The target is a nucleotidyltransferase domain-containing protein.

Target sequence: MKYKESYQRLLEKVLKLAEAYYKDRLISFVLFGSVARDSFRPDSDIDILIVAEPLPQGRIRRVEEFVNNVERQLEDDLRELEGQGIYPFLSPIFKTPEEVKRGSPLFLDMIYDAKILFDKGGFFRRYLEGLRERLKALGAKRVFRGSGWYWILKPDYRFGERIEL

Our starting minibinder and first template: MPAYRVVATLTDFDDDEVELEYDLDTDDVEVALEQFADLMERFARFAEENDLDLEVELQDNGGTVIAVFFSYGYRRYRRRRQ

This is the structural model for those sequences.
Amino acid sequence: MKYKESYQRLLEKVLKLAEAYYKDRLISFVLFGSVARDSFRPDSDIDILIVAEPLPQGRIRRVEEFVNNVERQLEDDLRELEGQGIYPFLSPIFKTPEEVKRGSPLFLDMIYDAKILFDKGGFFRRYLEGLRERLKALGAKRVFRGSGWYWILKPDYRFGERIEL
Amino acid sequence: MPAYRVVATLTDFDDDEVELEYDLDTDDVEVALEQFADLMERFARFAEENDLDLEVELQDNGGTVIAVFFSYGYRRYRRRRQ
Repeated sequence: MKYKESYQRLLEKVLKLAEAYYKDRLISFVLFGSVARDSFRPDSDIDILIVAEPLPQGRIRRVEEFVNNVERQLEDDLRELEGQGIYPFLSPIFKTPEEVKRGSPLFLDMIYDAKILFDKGGFFRRYLEGLRERLKALGAKRVFRGSGWYWILKPDYRFGERIEL
Repeated sequence: MPAYRVVATLTDFDDDEVELEYDLDTDDVEVALEQFADLMERFARFAEENDLDLEVELQDNGGTVIAVFFSYGYRRYRRRRQ
């Protein structure tokens, strides 16, 4: 059977463990990247945005908290998948709600393809709807180049014009 | 005074940041976009090889962001550590 079913089962377990550890701190759990687009290989990363409050200061501490309290509970599952030639790698990114509201180019890549797996009160869904509306009003578009893409924020831009996201 | 510039920001795992700025010698936004895309690809390769977060912006001389590219280097850093 395809490795994609193994990724789905692993992702469901990751969400369950994250819910159990973060509890009321967890605001959103969002899948993005190649797994969300269903364009991934057996060794692709699982890109996850975790919105939570509070979070420790700095990327290193946020990742250490996740590794020690969530990812370590998956060691046997990951080892079993390796035995089947399947090498998922958890790639979490952590933001507080305030950090989400400030915006990030990261969120531009979530507009079309992200899958929101948990979302307290619709927090992240509403954020993305607002961002999507802003981009639509500007006429923003993705331009694919190589294996990635960039964004032209306003294709009918005139020199000196201001653009706000 | 150049009409357009490309600003590349590279950030490592410890959140140390370097910003590089390149004035473009064109007044044509379509030419500027092509130069932006070429620089973006070179920076993306460099960032990938060095596990850096990358943001590349095309700006006009008033600082307006016309185009943007972002890639996140953190996952490559974690792979090397495991």

Every structure and every change in binding we discuss is a computed prediction, not a measurement.

## Positions 13 and 68

We begin with two swaps in the binder, F to M at position 13 and V to G at position 68. F13, in a loop, rests against the target's I60. V68, in the fourth strand, touches target P105 and pairs its backbone with target W151.

This design is far less likely to bind, by the model. It cannot be placed on the target reliably, so we have no new contacts to read. Glycine may loosen the pairing strand, though either swap could be responsible.

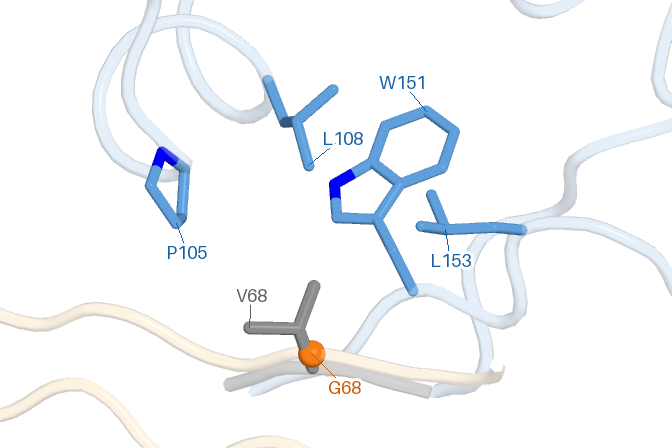
V to G at position 68 near target P105 and W151, with the old side chain gray, the new one orange and target residues blue. Here and below, any dashes link polar atoms that lie close in one sampled model; only those that persist from model to model count as bonds in the text.

## Positions 37 and 78

Next come A to L at position 37 and R to K at position 78. From the first helix, A37 touches target R145 and Y150. From the second, R78 meets target V63, E71, F89 and the L90 backbone.

The result is expected to be a weaker binder. L37 keeps its partners, and K78 trades target V63 for V67. Binder E34 and D38 lose their salt bridges to target R145, perhaps because leucine displaces that arginine.

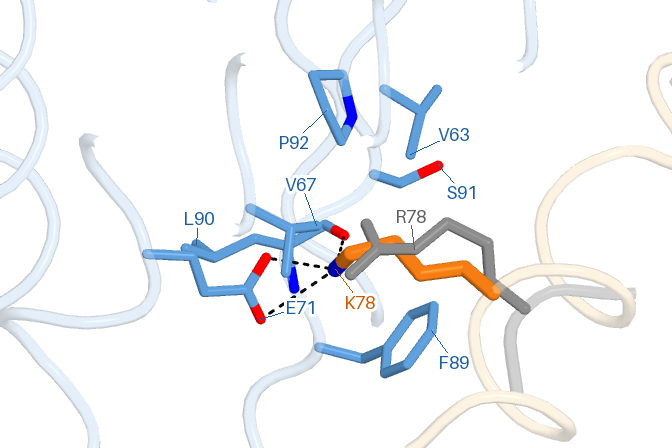
R to K at position 78, among target V63, V67, E71 and F89.

## Positions 60 and 65

Now take D to L at position 60 with V to W at position 65. D60, in the third strand, hydrogen-bonds to target Y157 and the G160 backbone and touches F159. Loop residue V65 lies against target L153.

By the model, binding becomes much less likely. W65 still meets L153, but L60 keeps only a nonpolar contact with Y157. The binder shifts, and its A3 and Y4 leave target F159. Lost hydrogen bonds and added bulk could both contribute.

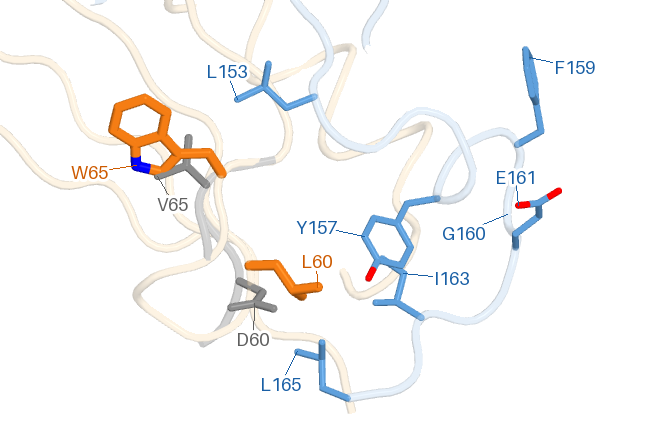
D to L at position 60 and V to W at position 65, with target L153, Y157, F159 and G160.

## Position 66

What about I to Y at position 66? This fourth-strand isoleucine leans on target Y157 and pairs its backbone with target L153.

We get what is expected to be a much weaker binder. The backbone bond survives, but the tyrosine meets target P155 instead of Y157, and the binder shifts, again pulling its A3 and Y4 off target F159. The ring probably cannot fit where isoleucine sits.

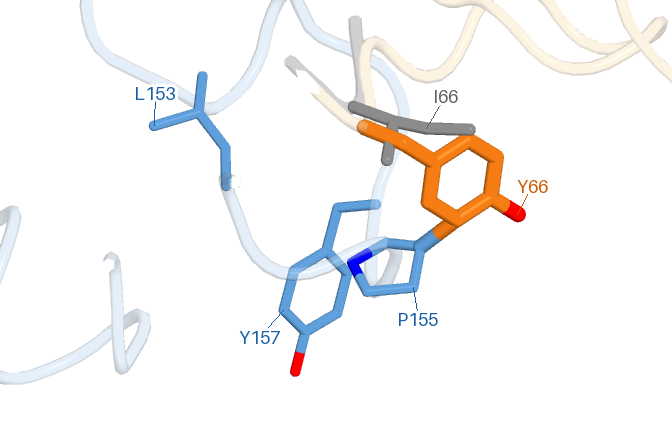
I to Y at position 66, beside target L153, P155 and Y157.

## Position 40

In the first helix we have M to Q at position 40, where methionine lies against target R145 and Y150.

The design is about as likely to bind as the template, by the model, and we leave the swap behind. Glutamine only grazes those residues, which suggests that methionine's contacts add little.

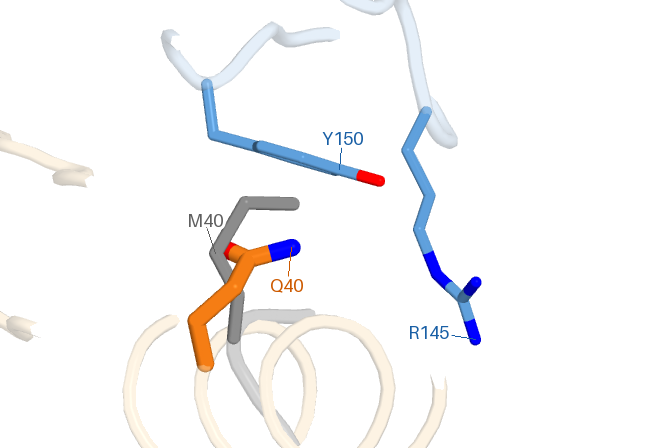
M to Q at position 40, with target R145 and Y150.

## Position 55

In the third strand, the swap is E to I at position 55. The glutamate sits against target P105.

This one is expected to be a stronger binder, and it becomes our template. Isoleucine touches the same proline. A hydrocarbon side chain likely suits that nonpolar ring better, sparing the cost of partly burying a charge.

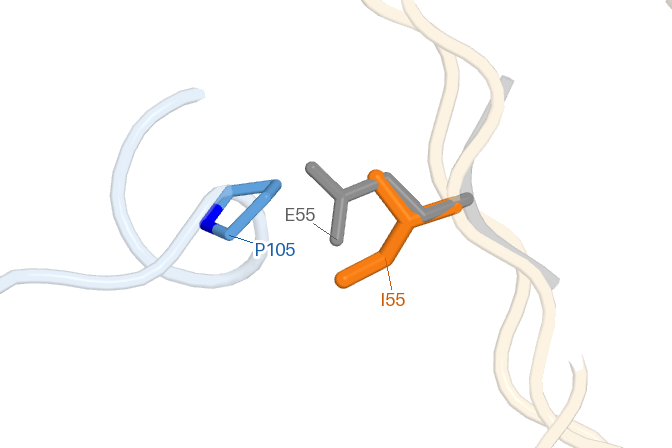
E to I at position 55, next to target P105.

## Positions 66 and 75

Here we combine I to V at position 66 with R to K at position 75. I66, remember, meets target L153 and Y157. R75, in the second helix, forms salt bridges with target D45 and D47 and touches S91.

The pair makes binding less likely, by the model. Both new residues keep those partners, so the contacts offer little explanation. The smaller side chains may fit less snugly, as lysine seems to against D45.

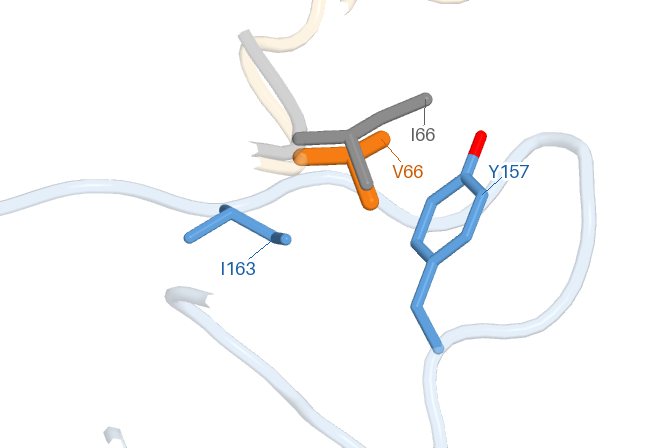
I to V at position 66, near target Y157 and I163.

## Position 74

Consider Y to F at position 74, in the second helix. The tyrosine touches target R59, V63 and S91.

The design is expected to be neither a stronger nor a weaker binder, so the template stays. Phenylalanine holds R59 and V63 but gives up S91, and binder D14 leaves target I60. The hydroxyl appears dispensable.

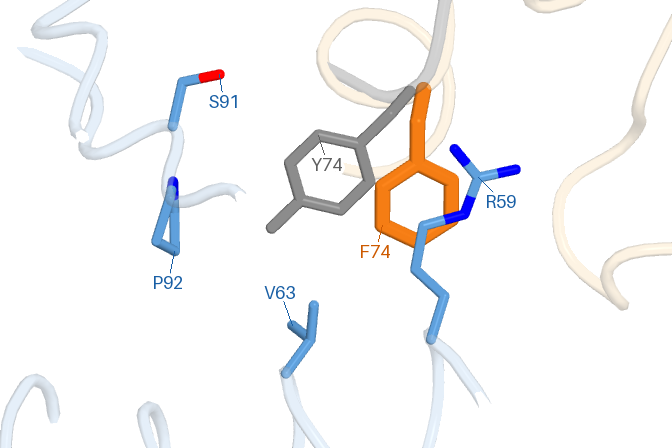
Y to F at position 74, among target R59, V63 and S91.

## Positions 3 and 41

Our next design has A to P at position 3 and E to I at position 41. A3, in the opening loop, touches target F159, while E41, in the first helix, forms a salt bridge with target R145.

By the model, binding is about equally likely, and neither swap is kept. Both residues retain their neighbours, and binder V29 gains target Y157. The salt bridge is gone, so it either matters little or is compensated for.

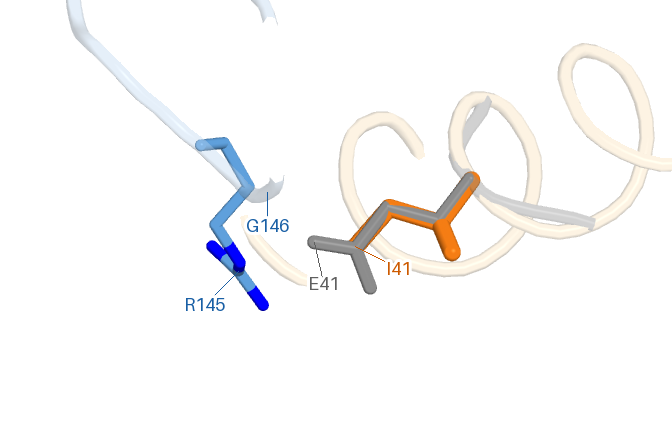
E to I at position 41, beside target R145 and G146.

## Positions 37 and 67

Now we have A to W at position 37 and A to W at position 67. In this template, A37 touches target Y150, and A67, in the fourth strand, just brushes target Y150, W151 and I152.

Binding is far less likely, by the model, and no dependable arrangement of the complex emerges. Two large rings facing the same target strand probably leave it too little room.

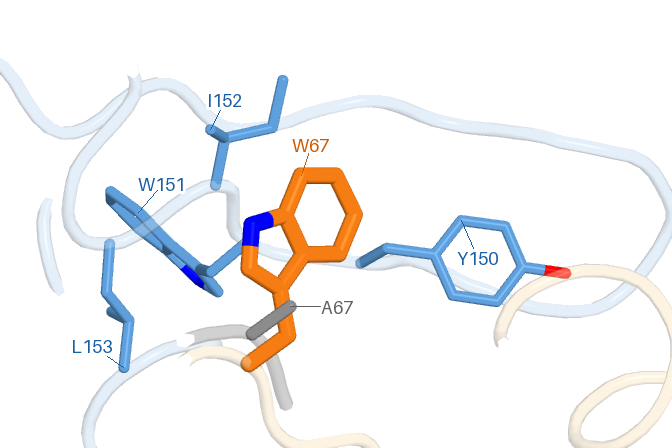
A to W at position 67, with target Y150, W151, I152 and L153.

## Positions 67 and 70

Then comes A to M at position 67, with F to Y at position 70. A67 skims that same target strand, and F70, further along the binder's fourth strand, rests on target P105 and L106.

This is expected to be a far weaker binder. Y70 keeps both partners. M67 reaches target Y150 and I152, but binder A37 and L33 lose their respective contacts with them. Methionine may wedge the first helix away, although we cannot rule out the tyrosine.

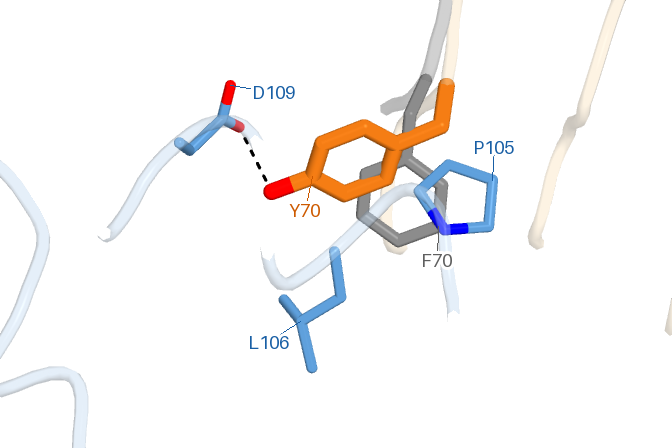
F to Y at position 70, near target P105, L106 and D109.

## Positions 65 and 68

Take V to L at position 65 and V to I at position 68. V65 here lies at the edge of contact with target L153 and I163. V68 meets target P105 and the W151 backbone.

By the model, this design is less likely to bind. Both new side chains press on L153 and the backbone bond holds, yet binder A3 and Y4 lose target F159, and binder D14 loses target I60. Extra bulk may alter how the whole binder sits.

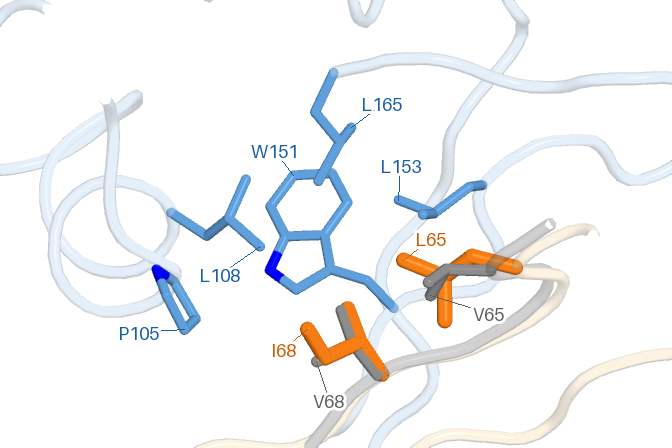
V to I at position 68 and V to L at position 65, with target P105, W151 and L153.

## Position 36

Back in the first helix, we look at F to W at position 36. The phenylalanine lies against target Y150.

The swap is expected to give a much weaker binder. Tryptophan still touches Y150, but binder A37 no longer does, and binder M40 loses target R145. The larger ring seems to hold its neighbours off the target.

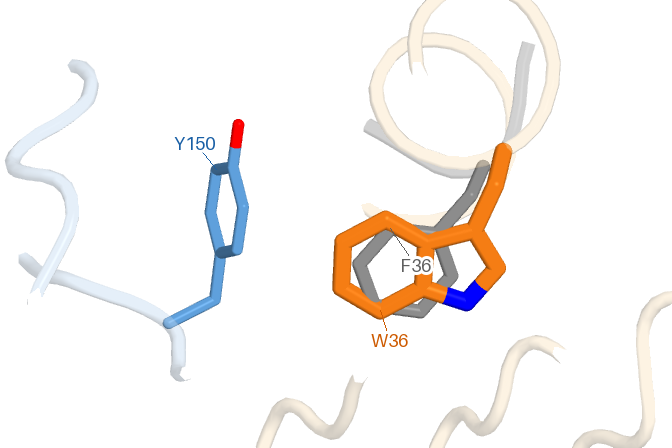
F to W at position 36, beside target Y150.

## Positions 12 and 70

Next are D to E at position 12 and F to H at position 70. D12, in the first strand, makes a backbone hydrogen bond to target R59. F70 covers target P105 and L106.

Together they make binding more likely, by the model, and both enter the template. Each keeps its contacts. Binder V29 gains target Y157, but we saw that earlier without benefit, so the contacts leave the gain unexplained. Histidine may suit a spot close to the target's acidic D109, though neither swap is tested alone.

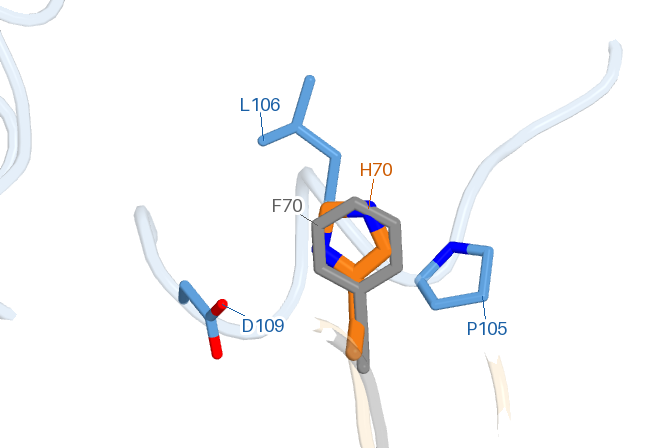
F to H at position 70, near target P105, L106 and D109.

## Positions 13 and 77

Now consider F to E at position 13 and Y to V at position 77. F13 nestles among target R59, I60 and V63, with a backbone hydrogen bond to R59. Y77, in the second helix, hardly reaches target I60.

A weaker binder is expected here. V77 finds target V67, but E13 is almost out of contact, and binder Y74 loses target S91 and P92. A charged side chain is probably a poor substitute for a ring on this largely nonpolar patch, though the valine may share the blame.

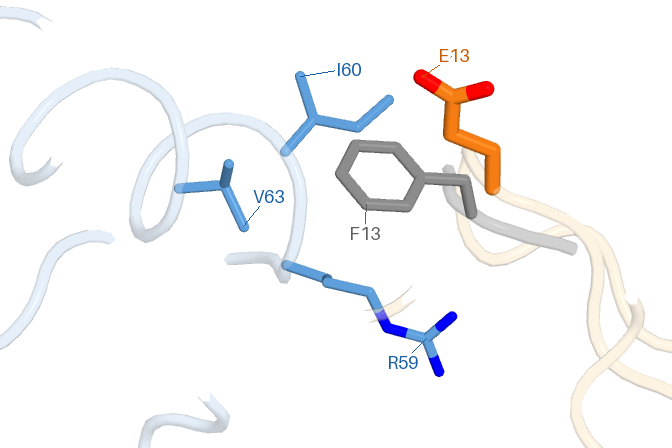
F to E at position 13, among target R59, I60 and V63.

## Positions 33 and 72

Here the swaps are L to I at position 33 and Y to L at position 72. L33, in the first helix, touches target I152, and Y72, in a loop, touches target I93.

The design is expected to be a stronger binder, and we keep both. I33 stays on I152, L72 reaches target F32 as well as I93, and binder H70 now hydrogen-bonds to target D109. Leucine may fit this nonpolar spot better and let the histidine settle, but the credit belongs to the pair.

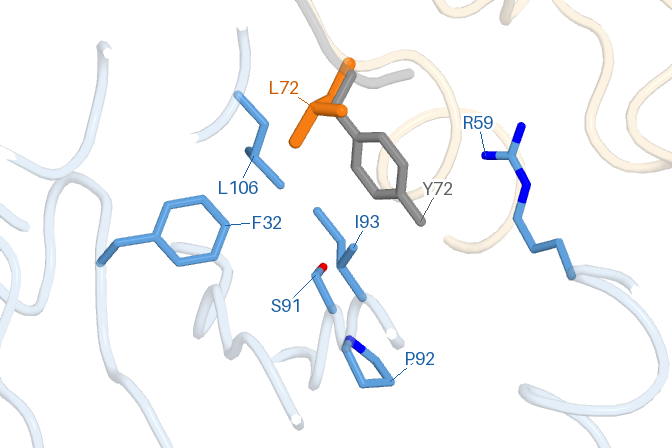
Y to L at position 72, with target F32, I93 and L106.

## What this target wants

That last template is our best design, expected to be a far stronger binder than the start. It carries D to E at position 12, L to I at position 33, E to I at position 55, F to H at position 70 and Y to L at position 72.

Its sequence: MPAYRVVATLTEFDDDEVELEYDLDTDDVEVAIEQFADLMERFARFAEENDLDLIVELQDNGGTVIAVFHSLGYRRYRRRRQ

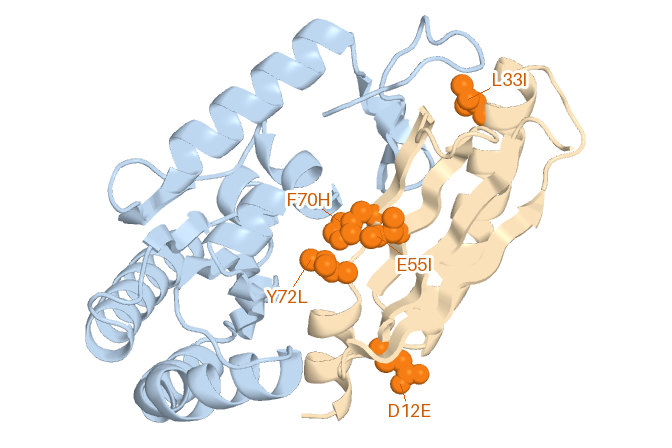
The whole final complex, target pale blue and binder pale orange, with side chains that differ from the start as orange spheres.

So what do the predictions favor? At the centre, they favor a binder strand that pairs with the backbone of target W151 and L153, with isoleucine at position 66, alanine at 67 and valine at 68. Against target P105 they favor isoleucine over glutamate at binder position 55, the only gain we can assign to one swap. Histidine at 70, near target D109, and leucine at 72, against target F32 and I93, are favored alongside their companion swaps at 12 and 33.

Around that centre, the best design keeps F13 on target I60 and V63, F36 on target Y150, and D60 hydrogen-bonded to target Y157. Its R75, R78 and R79 answer the target's acidic D45, D47 and E71. Binder positions 3, 40, 41 and 74 appear more forgiving.

Above all, the predictions argue against added bulk facing the target's stretch from Y150 to Y157: every design that enlarges binder position 36, 37, 65, 66, 67 or 68 fares worse. They also disfavor designs with glycine in the pairing strand, or without the ring at 13 or the aspartate at 60, though that evidence comes from paired swaps.